Student: I want to learn what makes a nanobody a stronger predicted binder of the cupin domain-containing protein from Myxococcia.
Target sequence: MADGGSDKPGESRGALGPIATKVLYEDERVRIWDQLIEPGETTGPHHHALPYALVTVEGAPLDVIPVEGFPMMHGSETLSVDLPDRTASVLEAGSYEDARNTGDRPYRAILVEFKQAAQADA
Starting nanobody: QVQLVESGGGLVQAGDSLTLSCAASGRTSIVNQMGWFRQHPGKEREFVASIKLVFGIKYYADSVKGRFTISRDDVKNMVYLQMNSLKPEDTAVYYCAAGTSPIGYVILGRFDYWGQGTQVTVSS

Predicted structure:
Amino acid sequence: MADGGSDKPGESRGALGPIATKVLYEDERVRIWDQLIEPGETTGPHHHALPYALVTVEGAPLDVIPVEGFPMMHGSETLSVDLPDRTASVLEAGSYEDARNTGDRPYRAILVEFKQAAQADA
Amino acid sequence: QVQLVESGGGLVQAGDSLTLSCAASGRTSIVNQMGWFRQHPGKEREFVASIKLVFGIKYYADSVKGRFTISRDDVKNMVYLQMNSLKPEDTAVYYCAAGTSPIGYVILGRFDYWGQGTQVTVSS
Repeated sequence: MADGGSDKPGESRGALGPIATKVLYEDERVRIWDQLIEPGETTGPHHHALPYALVTVEGAPLDVIPVEGFPMMHGSETLSVDLPDRTASVLEAGSYEDARNTGDRPYRAILVEFKQAAQADA
Repeated sequence: QVQLVESGGGLVQAGDSLTLSCAASGRTSIVNQMGWFRQHPGKEREFVASIKLVFGIKYYADSVKGRFTISRDDVKNMVYLQMNSLKPEDTAVYYCAAGTSPIGYVILGRFDYWGQGTQVTVSS
């Protein structure tokens, strides 16, 4: 029985994927994403390398899941979040996470990454 | 300055329910989220649940999902933690916390103000 070989299920399982579903727009200042997570599906492990706005269009309960081998900012436990429709947040860069839709309806959001969030006034 | 006062802790039996309350006072207009953390004997403080006040987004640690519910009374500046189906593993000091950052850092955001804590003990 393998006790922790190189193919351990709990270690990083490959390259990180995109933060959302598809890019809608991109220039030197922003990248804007469409995100759809069907019931029971996940984003896949990813890293938020840029600060971003998260605008929920159709909310759902999500589990925000740590990525093995990378820290979450507030510990290592899965967090459940109940996201209402039509909310907005601005989030710092840095998180490594996966997210699963634990509800029974699609989750839809728009993400706006800021390539140099402070540069607009510099 | 924000002051936070917890109440509602106590000794209960496994399977019981308990409601914790947190009253916020002072400069509460700058508070954009409130939540609960707990500290088991000999362990670091861990996240339990939080609510962002503008949109009511609720966050739960996986260990309490489905058993605990966070809610608020915006008029009274109160936040509640309804704890159902309590287990001995829920025994801890529970702390109310508040954050003034407009957005969560990463997932939860930052909590800058803390209450004194209230003991919850769940016996088998």
How does the starting design sit? I'm numbering residues sequentially along each chain, not by an antibody scheme.

Tutor: Structures and outcomes alike are computed: a model predicts each complex, and its confidence in the interface stands in for binding, so nothing here is measured, and whether any design really binds is unknown. In the predicted pose, the binder lies along target strands. Its Lys58, Tyr60 and Asp62 pair backbone to backbone with the target's Asp82, Ser80 and Thr78. In CDR2, Phe55 rests on the target's Thr87 and Ala88, Ile57 on Leu83 and Tyr59 on Val81. In CDR3, Ile103 meets Val90 and Leu91, Val106 meets Met73 and Ser95, Ile107 reaches Val64, Met72 and Leu79, and Leu108 covers His74 and Leu79. From the framework, Phe47 also covers Leu79, while Lys65 forms a salt bridge with Asp63. The binder's Asp62 lies near that same Asp63, an awkward pairing of like charges.

Student: The first trial pairs p.Phe55Leu with p.Ile57Ser, both in CDR2. Which direction does predicted affinity move?

Tutor: Downward, so the baseline stays as it is. Phe55 was resting on the target's Thr87 and Ala88, and Ile57 on Leu83. The model doesn't settle on a placement for either new side chain, so no new contacts can be read. One inference is that small, polar Ser57 offers Leu83 too little hydrophobic surface.

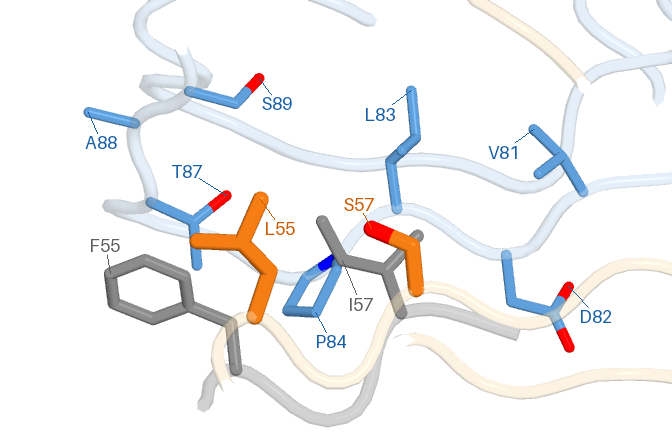
Close-up of p.Phe55Leu and p.Ile57Ser near the target's Leu83, Thr87 and Ala88, with old side chains gray, new ones orange and target residues blue. Throughout, dashed lines are the polar contacts of just the one model drawn; a bond that most other predictions lack is treated as absent in the text.

Student: The next trial takes the same positions another way: p.Phe55Tyr with p.Ile57Leu. Tighter or looser?

Tutor: Looser, by the prediction, and the baseline holds. Tyr55 keeps the aromatic ring but adds a polar hydroxyl, while Leu57 is as greasy as Ile and differs only in shape. Neither gets a reliable placement against Thr87, Ala88 or Leu83. Perhaps the shape of the side chain at 57 matters as well as its greasiness, but the pair can't be split.

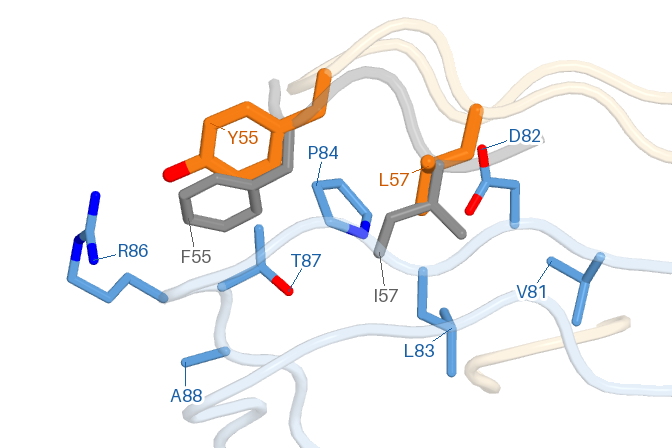
Close-up of p.Ile57Leu and p.Phe55Tyr near the target's Leu83, Thr87 and Ala88.

Student: Now p.Tyr59Asn in CDR2 and p.Leu108Phe in CDR3. I only have budget for variants that improve predicted binding. Does this pair qualify?

Tutor: It doesn't; predicted binding goes down, and the baseline is unchanged. Tyr59 was covering the target's Val81, and Leu108 was against His74 and Leu79. The replacements have no dependable pose. Asn59 is smaller and polar, so a likely cost is lost hydrophobic cover over Val81. What Phe108 contributes can't be separated.

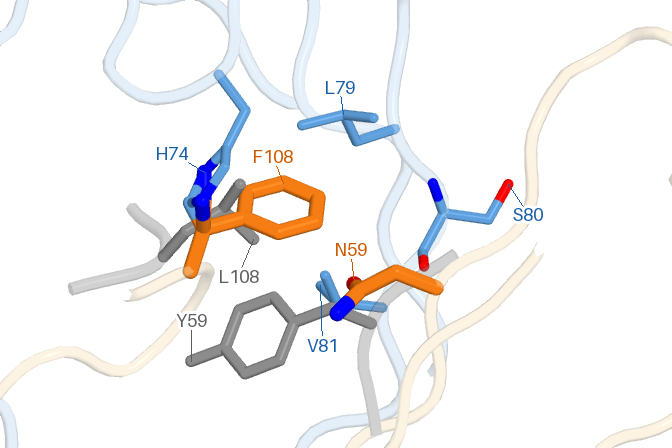
Close-up of p.Leu108Phe and p.Tyr59Asn near the target's His74, Leu79 and Val81.

Student: Two CDR3 glycines come next: p.Gly104Tyr and p.Gly109Tyr. Is predicted binding impaired?

Tutor: Yes, it is predicted to be impaired, and the baseline stays. Gly104 only grazed the target's Leu91 and Glu92, and Gly109 only grazed His74. No trustworthy position emerges for the tyrosines. My inference is bulk: two large rings replace residues with no side chain at all, where the loop already lies close to the target.

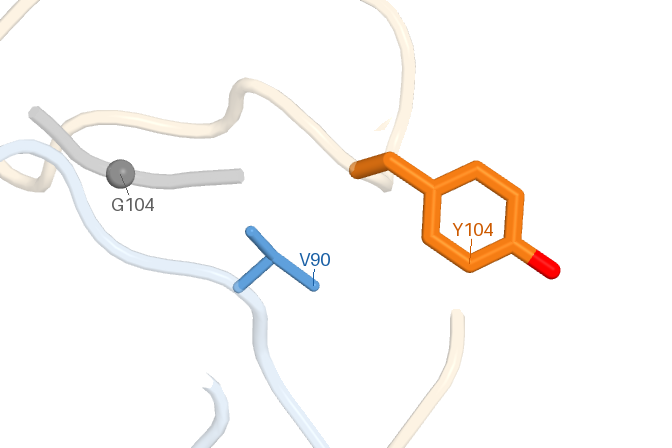
Close-up of p.Gly104Tyr, with the variant laid onto the earlier design's pose, near the target's Val90.

Student: What about p.Lys52Ile with p.Lys58Tyr, both in CDR2? Is the variant worth synthesizing if my goal is a stronger predicted binder?

Tutor: No, it is predicted to be a weaker binder, so the baseline stands. Lys52 had only a light touch on the target's Leu91, whereas Lys58 pairs through its backbone with Asp82. The new pose is too uncertain to show whether that pairing survives. Losing a positive charge beside acidic Asp82 may hurt, though that is only an inference.

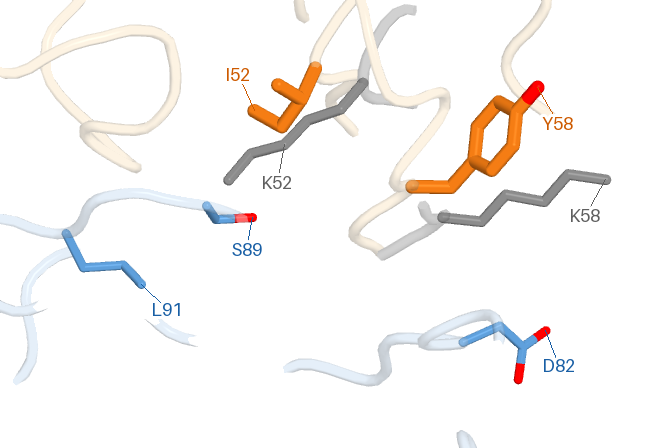
Close-up of p.Lys58Tyr and p.Lys52Ile near the target's Asp82, Ser89 and Leu91.

Student: Next, p.Phe55Val in CDR2 and p.Gly104Thr in CDR3. How does the pair change predicted affinity for the target?

Tutor: The prediction is that it raises it, and this variant becomes the baseline. Val55 still rests on the target's Thr87 but gives up Ala88, and Thr104 lightly touches Glu92 and no longer Leu91. Elsewhere, Asp62 loses a backbone hydrogen bond to Glu77 and Lys65 loses one to Ser80. With fewer contacts overall, the contacts don't explain the gain, and it belongs to the pair.

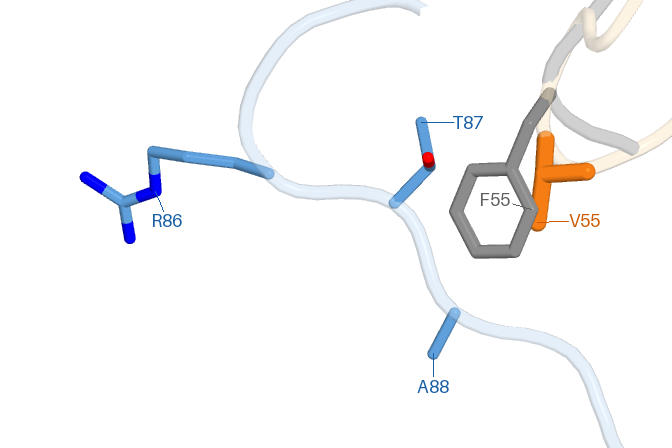
Close-up of p.Phe55Val near the target's Arg86, Thr87 and Ala88.

Student: On that new baseline, p.Ile57Ala is paired with p.Tyr105Arg in CDR3. Which way does predicted affinity go?

Tutor: Downward; the baseline keeps its place. Ile57 had sat firmly on the target's Leu83, but Ala57 only brushes Asp82, Leu83 and Pro84. Tyr105 had covered Met73, and Arg105 turns to Glu92 instead. Opposite charges should suit each other there, so the likelier cost is hydrophobic cover lost at one or both positions. A backbone pairing gained between Asp62 and Thr78 doesn't make up for it.

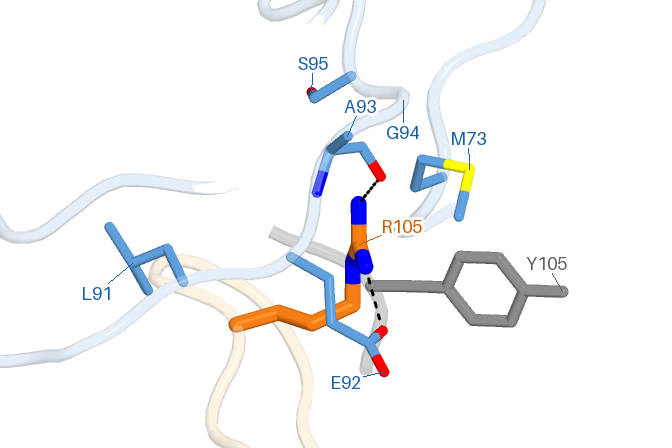
Close-up of p.Tyr105Arg, with the old binder laid onto the new pose, near the target's Met73, Leu91 and Glu92.

Student: Staying in CDR3: p.Ile107Gly and p.Arg110Tyr. Tighter or looser?

Tutor: Tighter, by the prediction, and this becomes the baseline. In the pose being replaced, Ile107 only skimmed the target's Val64, Leu79 and Leu91, so Gly107 gives up little. Arg110 had no steady contact, while Tyr110 lightly touches Met73 and Glu92. The larger change is next door, where Ile103 now sits against Val90, Leu91 and Glu92. That added cover plausibly drives the gain, but which replacement allows it is unresolved.

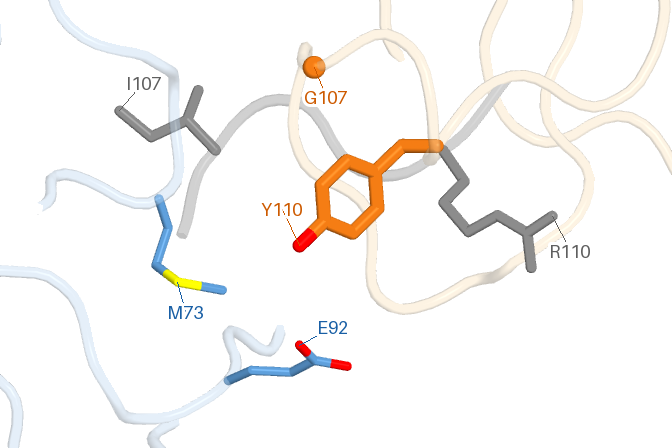
Close-up of p.Ile107Gly and p.Arg110Tyr, with the old binder laid onto the new pose, near the target's Met73 and Glu92.

Student: Then p.Thr104Ser and p.Tyr105Ser, side by side in CDR3. Does this one qualify for my improvements-only budget?

Tutor: It doesn't; predicted binding drops by a large margin, and the baseline stays. Thr104 had no steady contact. Tyr105 was busy: it covered the target's Met73, His74, Leu91 and Glu92, and its side chain hydrogen-bonded to the backbone of Glu92. The serines have no clear placement. Ser105 is far too small to replace an aromatic ring, which is probably the main loss.

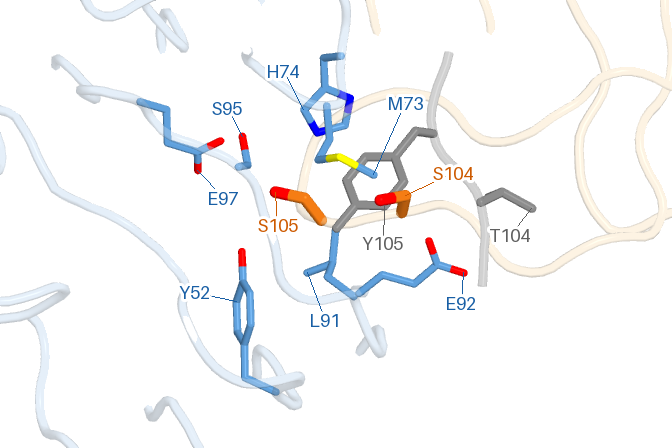
Close-up of p.Tyr105Ser and p.Thr104Ser, with the variant laid onto the earlier design's pose, near the target's Met73, His74, Leu91 and Glu92.

Student: Now p.Ile57Tyr with p.Ile103Val. Is predicted binding impaired?

Tutor: Yes, and the predicted loss is large; the baseline remains. Oddly, Tyr57 gains contacts: hydrogen bonds to the target's Thr56 and Thr87, and packing against Leu83, Pro84, Thr87 and Ser89. Val103, one carbon shorter than Ile, keeps Glu92 but loses Val90 and Leu91. That lost hydrophobic cover may contribute, yet the contacts don't fully explain so big a fall.

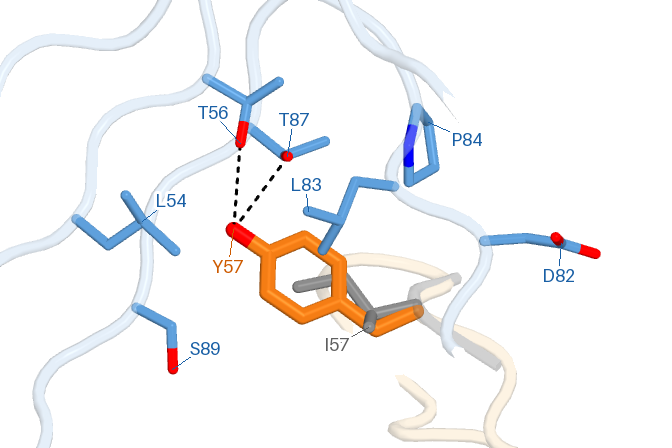
Close-up of p.Ile57Tyr near the target's Thr56, Leu83, Pro84 and Thr87.

Student: Back in CDR2, p.Val55Leu comes with p.Gly56Ile. Is it worth synthesizing if I want a stronger predicted binder?

Tutor: No, it is predicted to be a much weaker binder, and the baseline holds. Val55 was resting on the target's Thr87, and Gly56 just grazed Pro84. The model can't place the new pair with confidence. Both side chains are larger than those they replace, so crowding is a fair inference, with the blame unassigned between them.

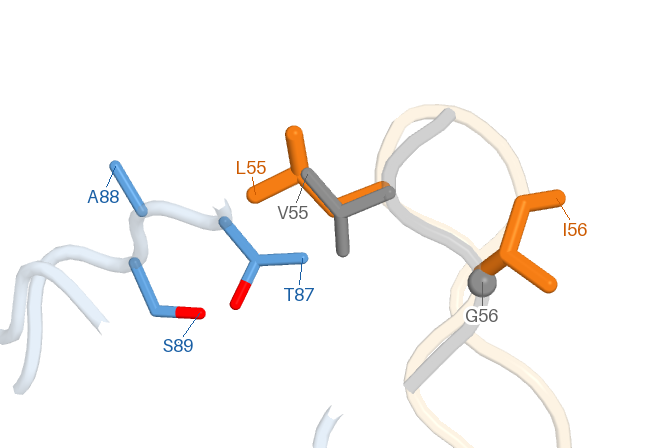
Close-up of p.Val55Leu and p.Gly56Ile near the target's Thr87, Ala88 and Ser89.

Student: The next trial returns to CDR3 with p.Tyr105Ser and p.Gly107Pro. How does that change predicted affinity?

Tutor: The prediction is that it lowers it, leaving the baseline alone. Here the pose is readable: Ser105 keeps only a faint touch on the target's Met73, losing His74, Leu91, Glu92 and the hydrogen bond. Ile103 also comes away from Val90 and Leu91. Position 107 has no steady contact before or after. Losing the aromatic side chain is a likely cause, though rigid Pro107 could also disturb the loop.

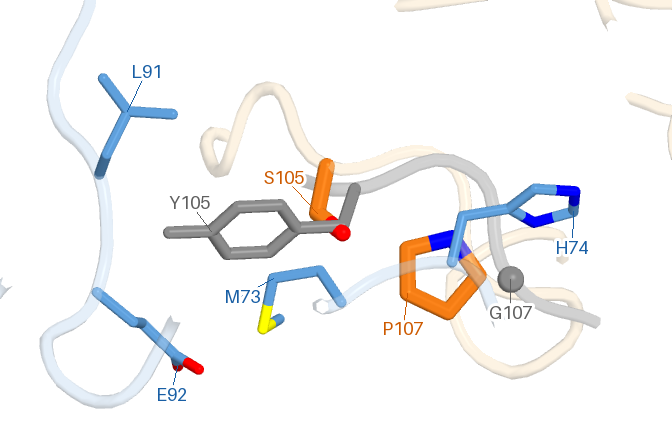
Close-up of p.Tyr105Ser and p.Gly107Pro near the target's Met73, His74, Leu91 and Glu92.

Student: And p.Val55Phe, which restores the original residue, together with p.Tyr59Asp? Which direction?

Tutor: Downward, and by a large predicted margin; the baseline is kept. Val55 was on the target's Thr87, and Tyr59 by now covered both Leu79 and Val81. No firm pose appears for either replacement. A charged Asp59 is a poor match for two hydrophobic residues, which probably matters, but Phe55 may share the blame.

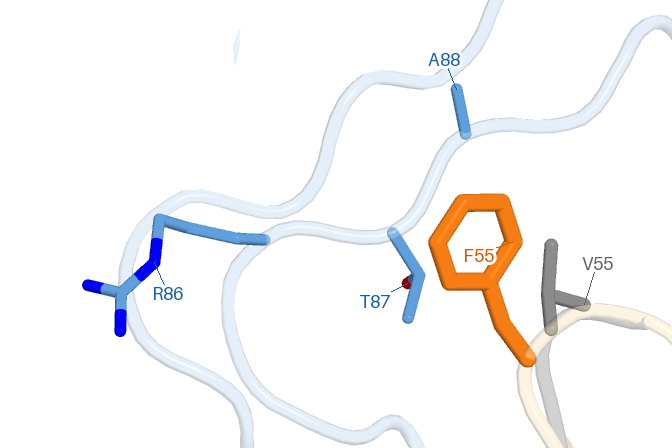
Close-up of p.Val55Phe, with the variant laid onto the earlier design's pose, near the target's Arg86, Thr87 and Ala88.

Student: Next, p.Lys58Gly in CDR2 and p.Val106Leu in CDR3. Tighter or looser?

Tutor: Looser, and the predicted drop is again large, so the baseline stands. Lys58 was pairing through its backbone with the target's Asp82, and Val106 was packed against His74 and Leu79. The variant's contacts are too uncertain to read. Gly58 could loosen the strand that makes the pairing, while Leu106 is only slightly bigger than Val; the two effects can't be told apart.

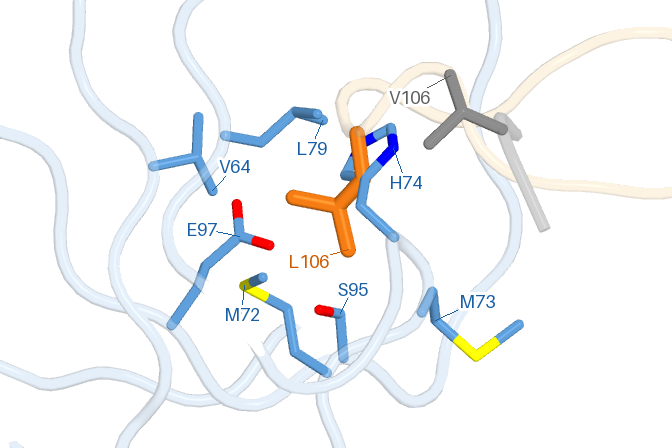
Close-up of p.Val106Leu, with the variant laid onto the earlier design's pose, near the target's Met73, His74 and Leu79.

Student: Now p.Lys52Ile returns, this time with p.Gly109Ser. Does it qualify as a predicted improvement?

Tutor: It qualifies; predicted binding goes up, and this is the new baseline. Residue 52 just grazes the target's Ser89 before and after, and residue 109 has no steady contact either way. Elsewhere, Tyr105 gains Leu79 but gives up Glu92 and its hydrogen bond there, and Asp62 no longer crowds the like-charged Asp63. Easing that repulsion may help, but the contacts give no clear account.

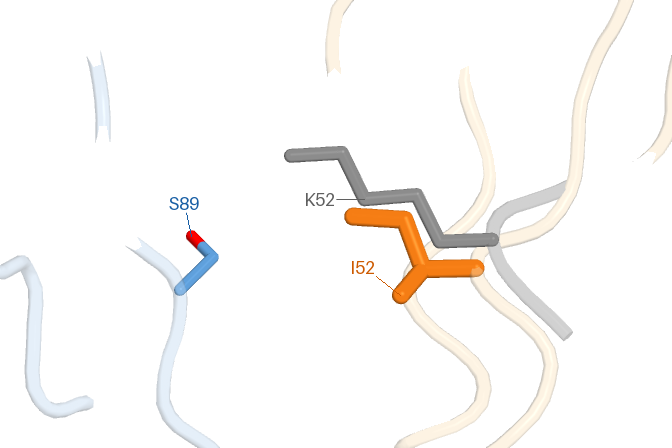
Close-up of p.Lys52Ile near the target's Ser89.

Student: So which design finishes best?

Tutor: That last one, predicted to be far better than the start. It carries p.Lys52Ile, p.Phe55Val, p.Gly104Thr, p.Ile107Gly, p.Gly109Ser and p.Arg110Tyr.
Final nanobody: QVQLVESGGGLVQAGDSLTLSCAASGRTSIVNQMGWFRQHPGKEREFVASIILVVGIKYYADSVKGRFTISRDDVKNMVYLQMNSLKPEDTAVYYCAAGTSPITYVGLSYFDYWGQGTQVTVSS

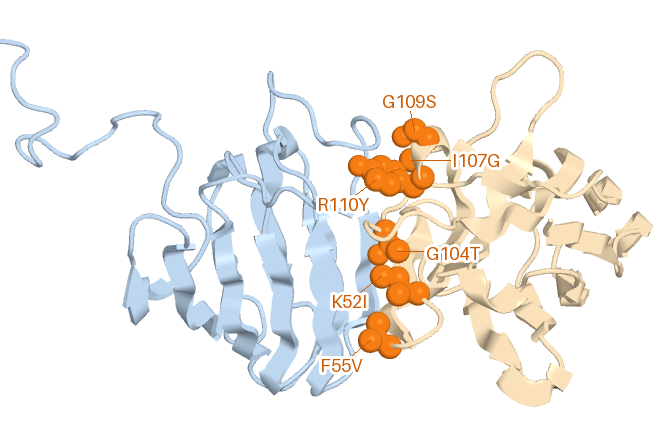
The whole final complex, target pale blue and binder pale orange, with the side chains that differ from the start as orange spheres.

Student: What does this target want from a binder?

Tutor: The predictions favor a strand-like edge in which binder residues 58, 60 and 62 pair with the target's Asp82, Ser80 and Thr78, and Lys65 meets Asp63. Keep Lys58, since both Tyr and Gly there came with losses. Around that edge, the target wants hydrophobic cover. Ile57 serves Leu83, and Ser, Leu, Ala and Tyr all did worse there, though always with a partner change. Tyr59 covers Leu79 and Val81; avoid polar Asn or charged Asp. At 55, compact Val on Thr87 looks best, again judged only in pairs.

In CDR3, keep a large aromatic at 105 over Met73, His74, Leu79 and Leu91; every variant with Ser or Arg there lost. Ile103 suits Val90, Val106 suits His74 and Leu79, and Tyr110 finally packs on Glu92 and hydrogen-bonds to it. Small residues seem to suit 104, 107 and 109, where paired tyrosines at 104 and 109 did badly. Lys52Ile depends on company: it lost beside Tyr58 and gained beside Ser109. Above all, a longer list of contacts doesn't guarantee a better prediction, as Tyr57 shows.